Design review of a minibinder against a host attachment protein

Target, a host attachment protein from Pseudomonadota: MNTTLVVVADGARARFLTMAAAQQPEYESGPNLVEVAVLVNPEQEMTGDELFSNLKSGRNRSGNGQAHGYDDHRDSHRDETERRFAKEVIATATQKLGGKGCLTLVADKRMLGFLREVGNGGLHGIEVHEVARDLSKLPATELQQYLAGEGLIPPRKRPKS

Starting design, a 91-residue minibinder: SEEEELMAVIDEMESLSKAIFHILMKIKDRPFPALKLEFLDLYDRVLELGRRVLNGEVTLAQLKAEFEQIKKDYEAAMVEYERQMREAAAQ

The site had two parts. A helical stretch of the target, from Gln44 to Lys56, offered hydrophobic Leu51, Phe52 and Leu55 among polar and charged neighbours. Beside it, strands and loops presented Val38, Val40 and Pro42, along with basic Arg13 and Lys137. The binder's first helix lay mainly along the helical stretch, while its second spanned both parts. Every structure and binding outcome here was a computed prediction, and none was measured.

Trial 1. Asp11→Glu lengthened a first-helix acid that only grazed target Lys56. Following the change, the complex was predicted to be less stable, so the starting design remained the incumbent, the best so far. Glu11 also just grazed Lys56, leaving the loss unexplained.

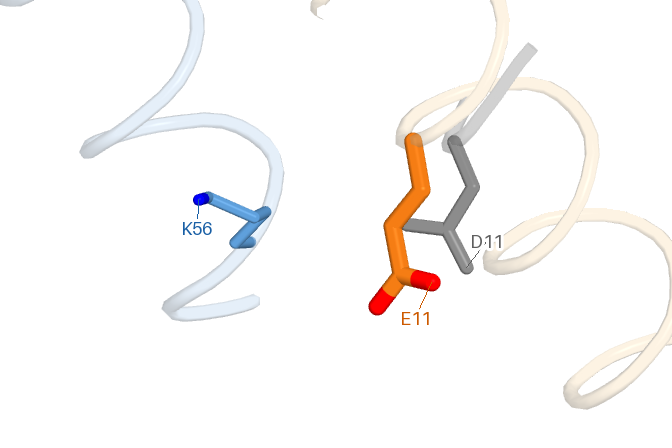
Asp11→Glu near target Lys56, with the old side chain gray, the new one orange and the target residue blue. Only one of the repeated predictions is pictured each time, with dashes for its possible hydrogen bonds; the text counts only contacts that most of the models share.

Trial 2. Met13→Trp replaced a first-helix methionine that rested against target Phe52. The modelled complex seemed far more loosely bound. Trp13 could not be placed with confidence, so it was only a guess that its rigid rings were too bulky for a space that suited flexible methionine.

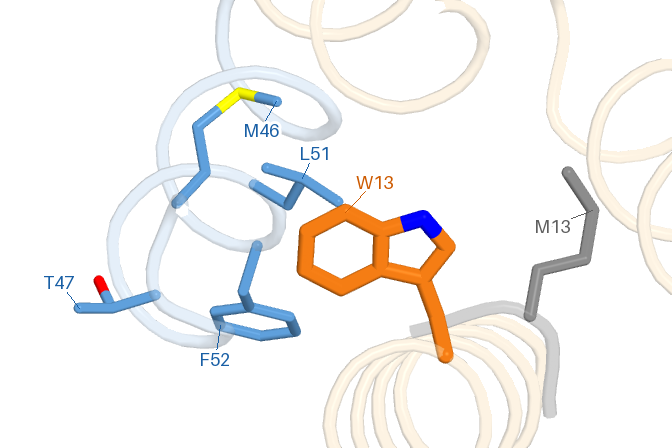
Met13→Trp with target Met46, Thr47, Leu51 and Phe52.

Trial 3. Asp44→Trp replaced a second-helix acid that formed salt bridges with target Arg13 and Lys137. Owing to the change, the computed complex weakened. Trp44 lay against target Gln44, and binder Leu37 reached target Arg13, but this packing apparently could not replace the charge pairing.

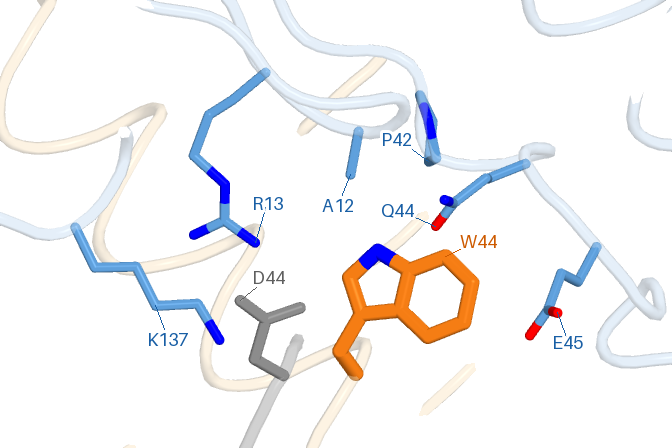
Asp44→Trp with target Arg13, Gln44 and Lys137.

Trial 4. Gly50→Leu added a side chain where the second helix skimmed target Leu51 and Leu55. Predicted binding was roughly preserved, and the incumbent stayed. Leu50 packed against both leucines and target Phe52, and new salt bridges appeared elsewhere, while binder Leu54 lost target Asn54. Why the added contacts brought no clear gain was not evident.

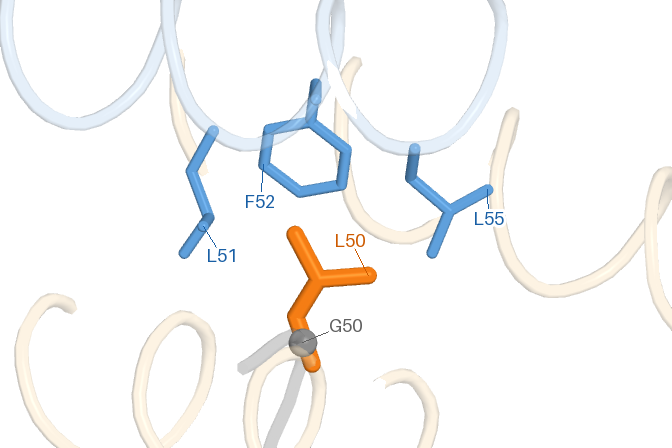
Gly50→Leu with target Leu51, Phe52 and Leu55.

Trial 5. Leu54→Ser shortened a second-helix residue that touched target Asn54 and Leu55. The change was predicted to weaken binding. Ser54 hardly reached target Leu51 and Leu55, and binder Leu47 shifted from target Leu51 to Phe52. Serine was probably too short to cover this hydrophobic patch.

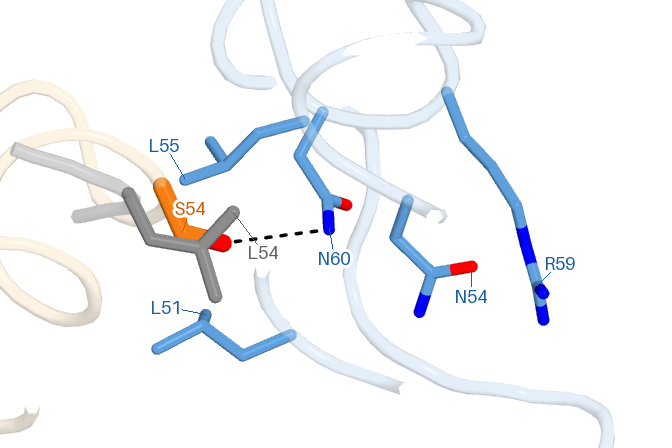
Leu54→Ser with target Leu51, Asn54 and Leu55.

Trial 6. Lys36→Trp replaced a second-helix lysine that lay against target Val38 and hydrogen-bonded to its backbone. Computed binding came out far weaker than for the incumbent. Trp36 touched target Val38 and Val40 but made no such bond, and binder Met25 and Pro33 lost target Pro42 and Val38, respectively. The missing bond and the added bulk probably both mattered.

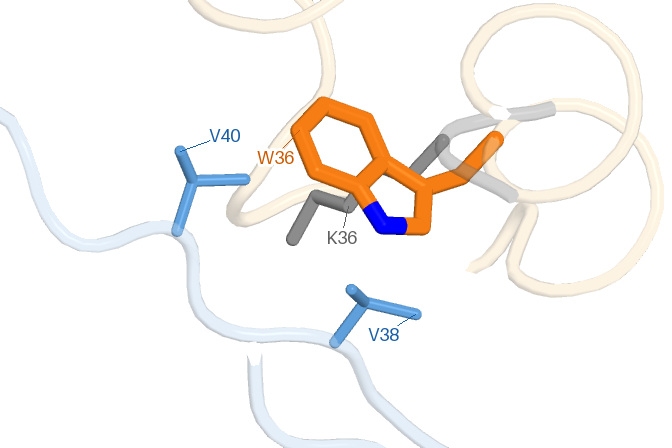
Lys36→Trp with target Val38 and Val40.

Trial 7. Met13→Ala trimmed the side chain resting on target Phe52 to a methyl group. Following the change, the modelled complex was less stable. Ala13 still touched Phe52, but presumably covered less of its ring. Together with the tryptophan result, this suggested a preference for a medium-sized, flexible side chain.

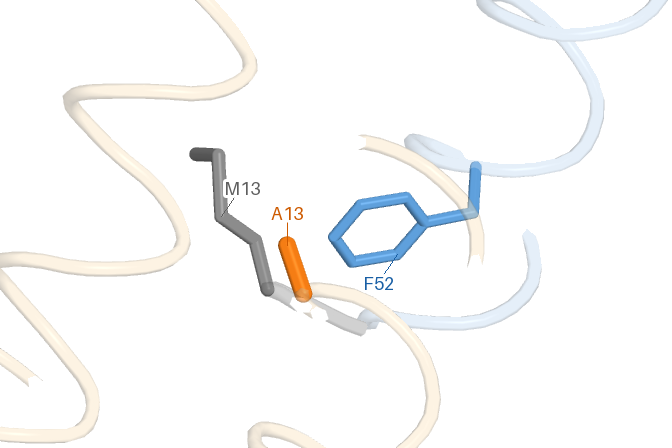
Met13→Ala with target Phe52.

Trial 8. Leu54→Lys put a long, charged side chain where leucine had touched target Asn54 and Leu55. The predicted complex seemed more tightly bound, and this design became the incumbent. Lys54 kept the Leu55 contact, probably because its hydrocarbon stem supplied reach that serine lacked. Elsewhere, binder Met25 met target Val40, binder Val46 met target Phe52, and binder Tyr43 hydrogen-bonded to the backbone of target Gly48, so some of the gain may have been indirect.

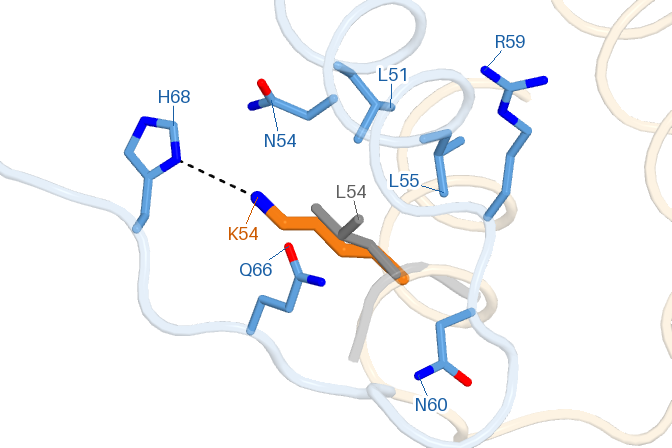
Leu54→Lys with target Leu51, Asn54, Leu55 and Arg59.

Trial 9. Phe21→Tyr, made on the Lys54 design, added a hydroxyl to a first-helix ring nestled against target Pro42, Gln44 and Glu45. Owing to the change, the modelled complex weakened greatly. Tyr21 retained only Pro42, binder Leu24 and Met25 lost target Val40, and binder Glu14 came near the like charge of target Asp49. The hydroxyl may have displaced the ring and disturbed the helix's fit.

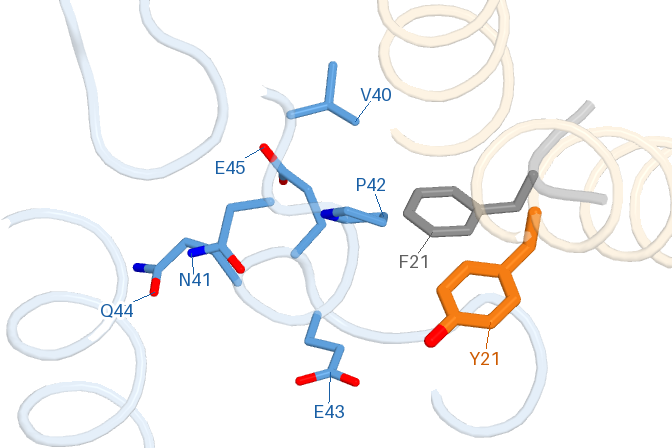
Phe21→Tyr with target Val40, Pro42, Gln44 and Glu45.

Trial 10. Val53→Leu enlarged a second-helix residue that sat against target Leu55. Predicted binding was severely impaired. Leu53 still touched Leu55, but binder Lys54 no longer did, while binder Ile10 gained target Lys56. The longer side chain may have crowded out its neighbour, though the contacts hardly explained so large a loss.

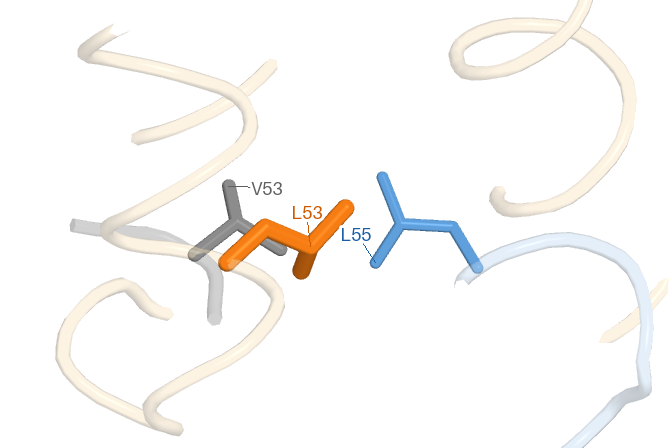
Val53→Leu with target Leu55.

Trial 11. Tyr43→Phe removed the hydroxyl from a second-helix residue that hydrogen-bonded to the backbone of target Gln44 and Gly48. The change was predicted to weaken binding. Phe43 leaned on target Glu45 without those bonds, and binder Phe21 lost target Gln44 and Glu45. Some contacts formed elsewhere, but the hydroxyl had probably helped to position both rings.

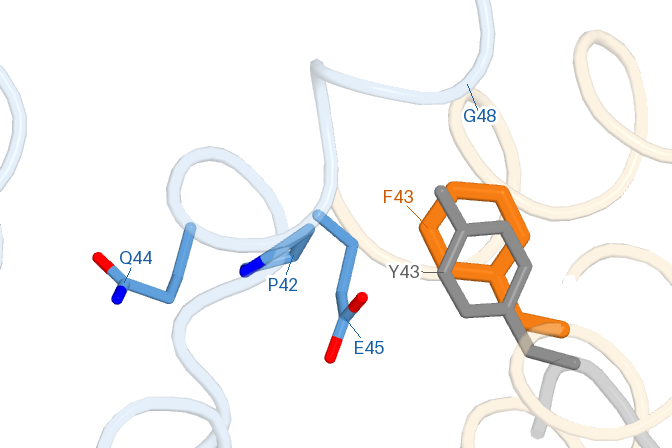
Tyr43→Phe with target Gln44, Glu45 and Gly48.

Trial 12. Pro33→His replaced a second-helix proline that lay on target Glu35, Ala37 and Val38. Modelled binding came out weaker than for the incumbent. His33 touched target Val36, Ala37 and Val38, and binder Asp29 gained contacts on that strand, but binder Leu24, Leu37 and Tyr43 lost interactions. Compact proline may have seated the helix better.

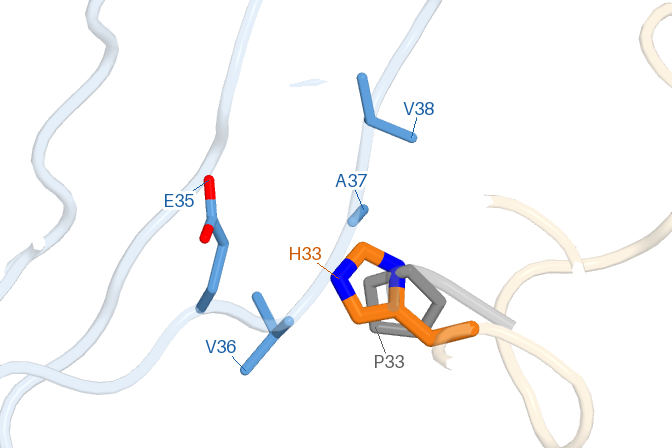
Pro33→His with target Glu35, Val36, Ala37 and Val38.

Trial 13. Ala34→Glu added a charge at a second-helix position with no lasting target contact. Following the change, the computed complex was about equally stable, and the incumbent stayed. Glu34 found no steady partner either, which probably explained the indifference.

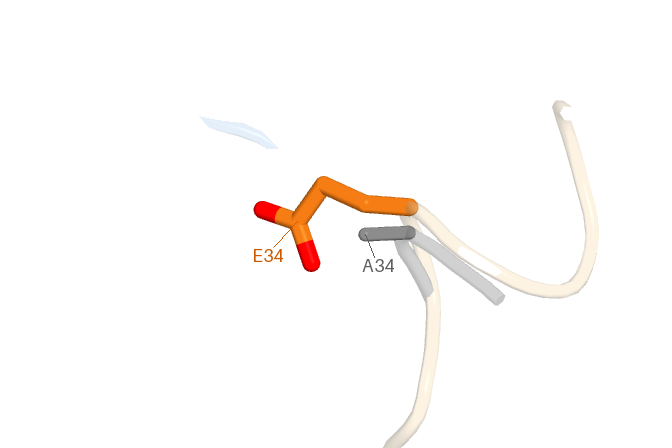
Ala34→Glu, with no target residue near enough to be drawn.

Trial 14. Phe21→His put a smaller, polar ring where phenylalanine met target Pro42, Gln44 and Glu45. The modelled complex seemed more loosely bound. His21 touched and hydrogen-bonded to Glu45 alone, and binder Asp44 lost its salt bridge to target Lys137. As with tyrosine, added polarity appeared a poor exchange for phenylalanine's broad packing.

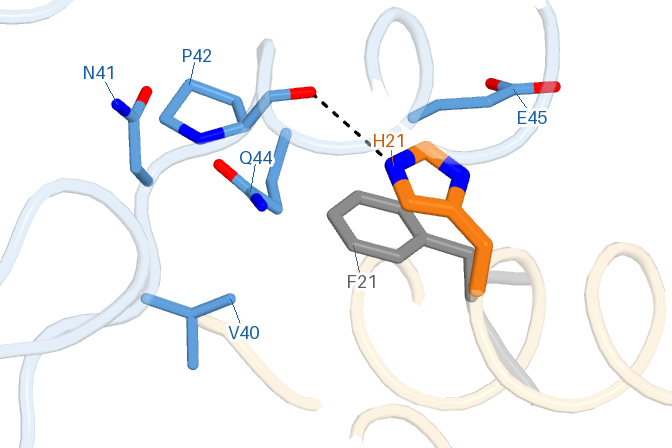
Phe21→His with target Pro42, Gln44 and Glu45.

Trial 15. Leu40→Tyr enlarged a second-helix residue lying against target Arg13 and Val40. The complex was predicted to hold about as well as before, and the change was not kept. Tyr40 retained both contacts and added target Gln44, while binder Asp44 lost its salt bridge to Arg13. Gain and loss may have cancelled.

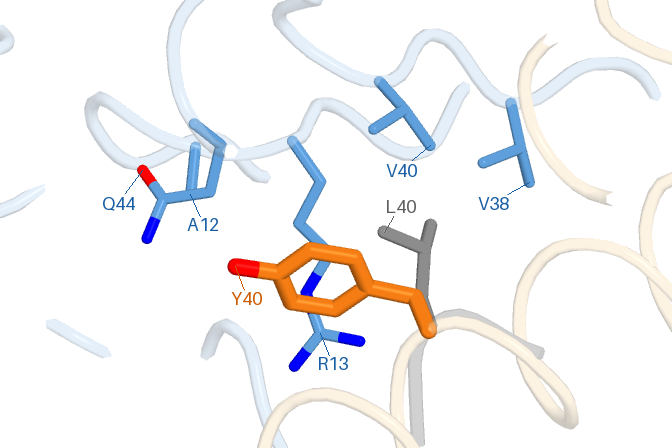
Leu40→Tyr with target Arg13, Val40 and Gln44.

Trial 16. Asn55→Tyr placed a ring at a second-helix position that made no consistent contact with the target. Computed binding was impaired. Tyr55 made none either, and binder Asp11 gained a salt bridge with target Lys56, so the contacts did not account for the decline.

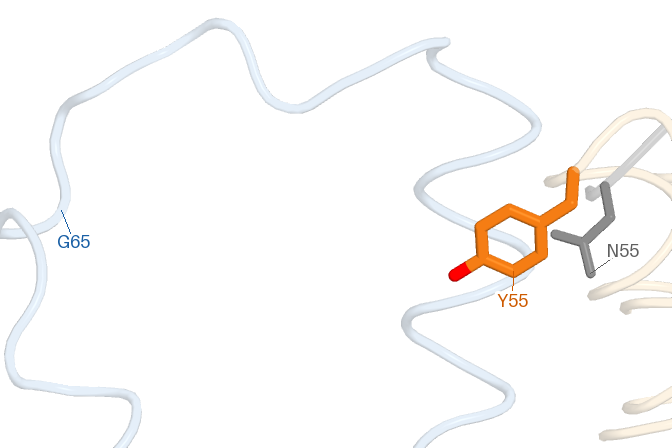
Asn55→Tyr with target Gly65.

Trial 17. Ser17→Phe replaced a small first-helix residue that only brushed target Phe52. The change was predicted to strengthen binding, and this design became the incumbent. Phe17 packed against target Glu45, Gly48 and Phe52, and binder Lys18 formed a salt bridge with Glu45. The ring probably filled the space over Gly48, which has no side chain. That apparently outweighed losses elsewhere, including binder Tyr43's bond to Gly48 and binder Asp44's salt bridge to target Lys137.

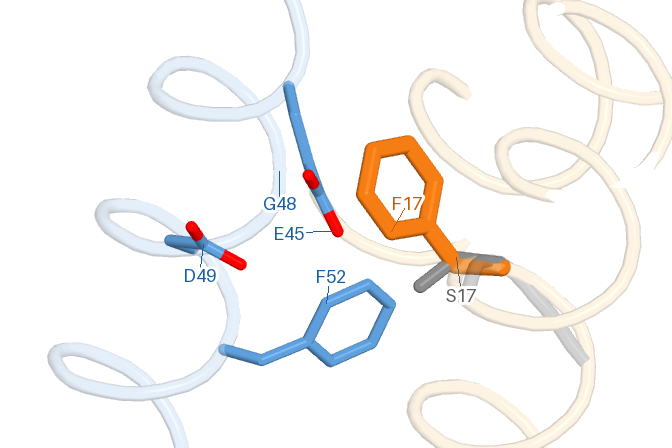
Ser17→Phe with target Glu45, Gly48, Asp49 and Phe52.

The best design carried Leu54→Lys and Ser17→Phe. Its interface was modelled with confidence, and its predicted binding was far stronger than that of the starting design.

Final design: SEEEELMAVIDEMESLFKAIFHILMKIKDRPFPALKLEFLDLYDRVLELGRRVKNGEVTLAQLKAEFEQIKKDYEAAMVEYERQMREAAAQ

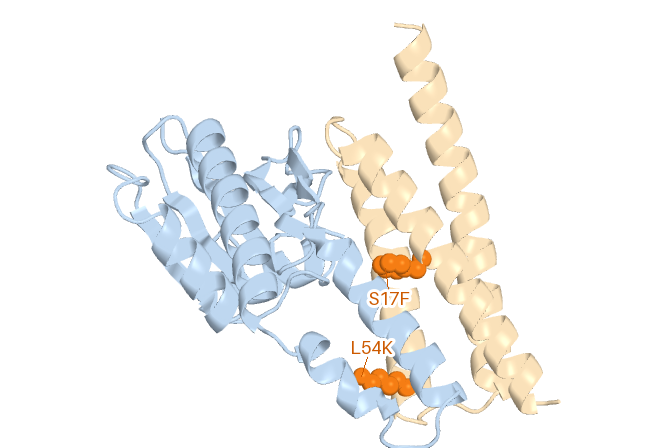
The final complex, with the target pale blue, the binder pale orange and the side chains from Ser17→Phe and Leu54→Lys as orange spheres.

Along the target's helical stretch, the predictions favored closely fitted hydrophobic packing: binder Phe17 over target Gly48 and Phe52, flexible binder Met13 beside Phe52, and binder Phe21 across target Pro42, Gln44 and Glu45. Against target Leu55, they favored compact valine at binder position 53 and long-stemmed lysine at 54. They also favored keeping the binder's polar anchors, with Lys36 and Tyr43 hydrogen-bonding to the target backbone at Val38 and Gln44, respectively, and acidic Asp44 facing target Arg13 and Lys137.

The predictions argued against tryptophan at binder positions 13, 36 and 44, very short side chains at 13 and 54, polar rings at 21, histidine at 33 and leucine at 53. Extra bulk helped at 17 but made little difference at 40 or 50, so more contacts alone did not ensure stronger predicted binding.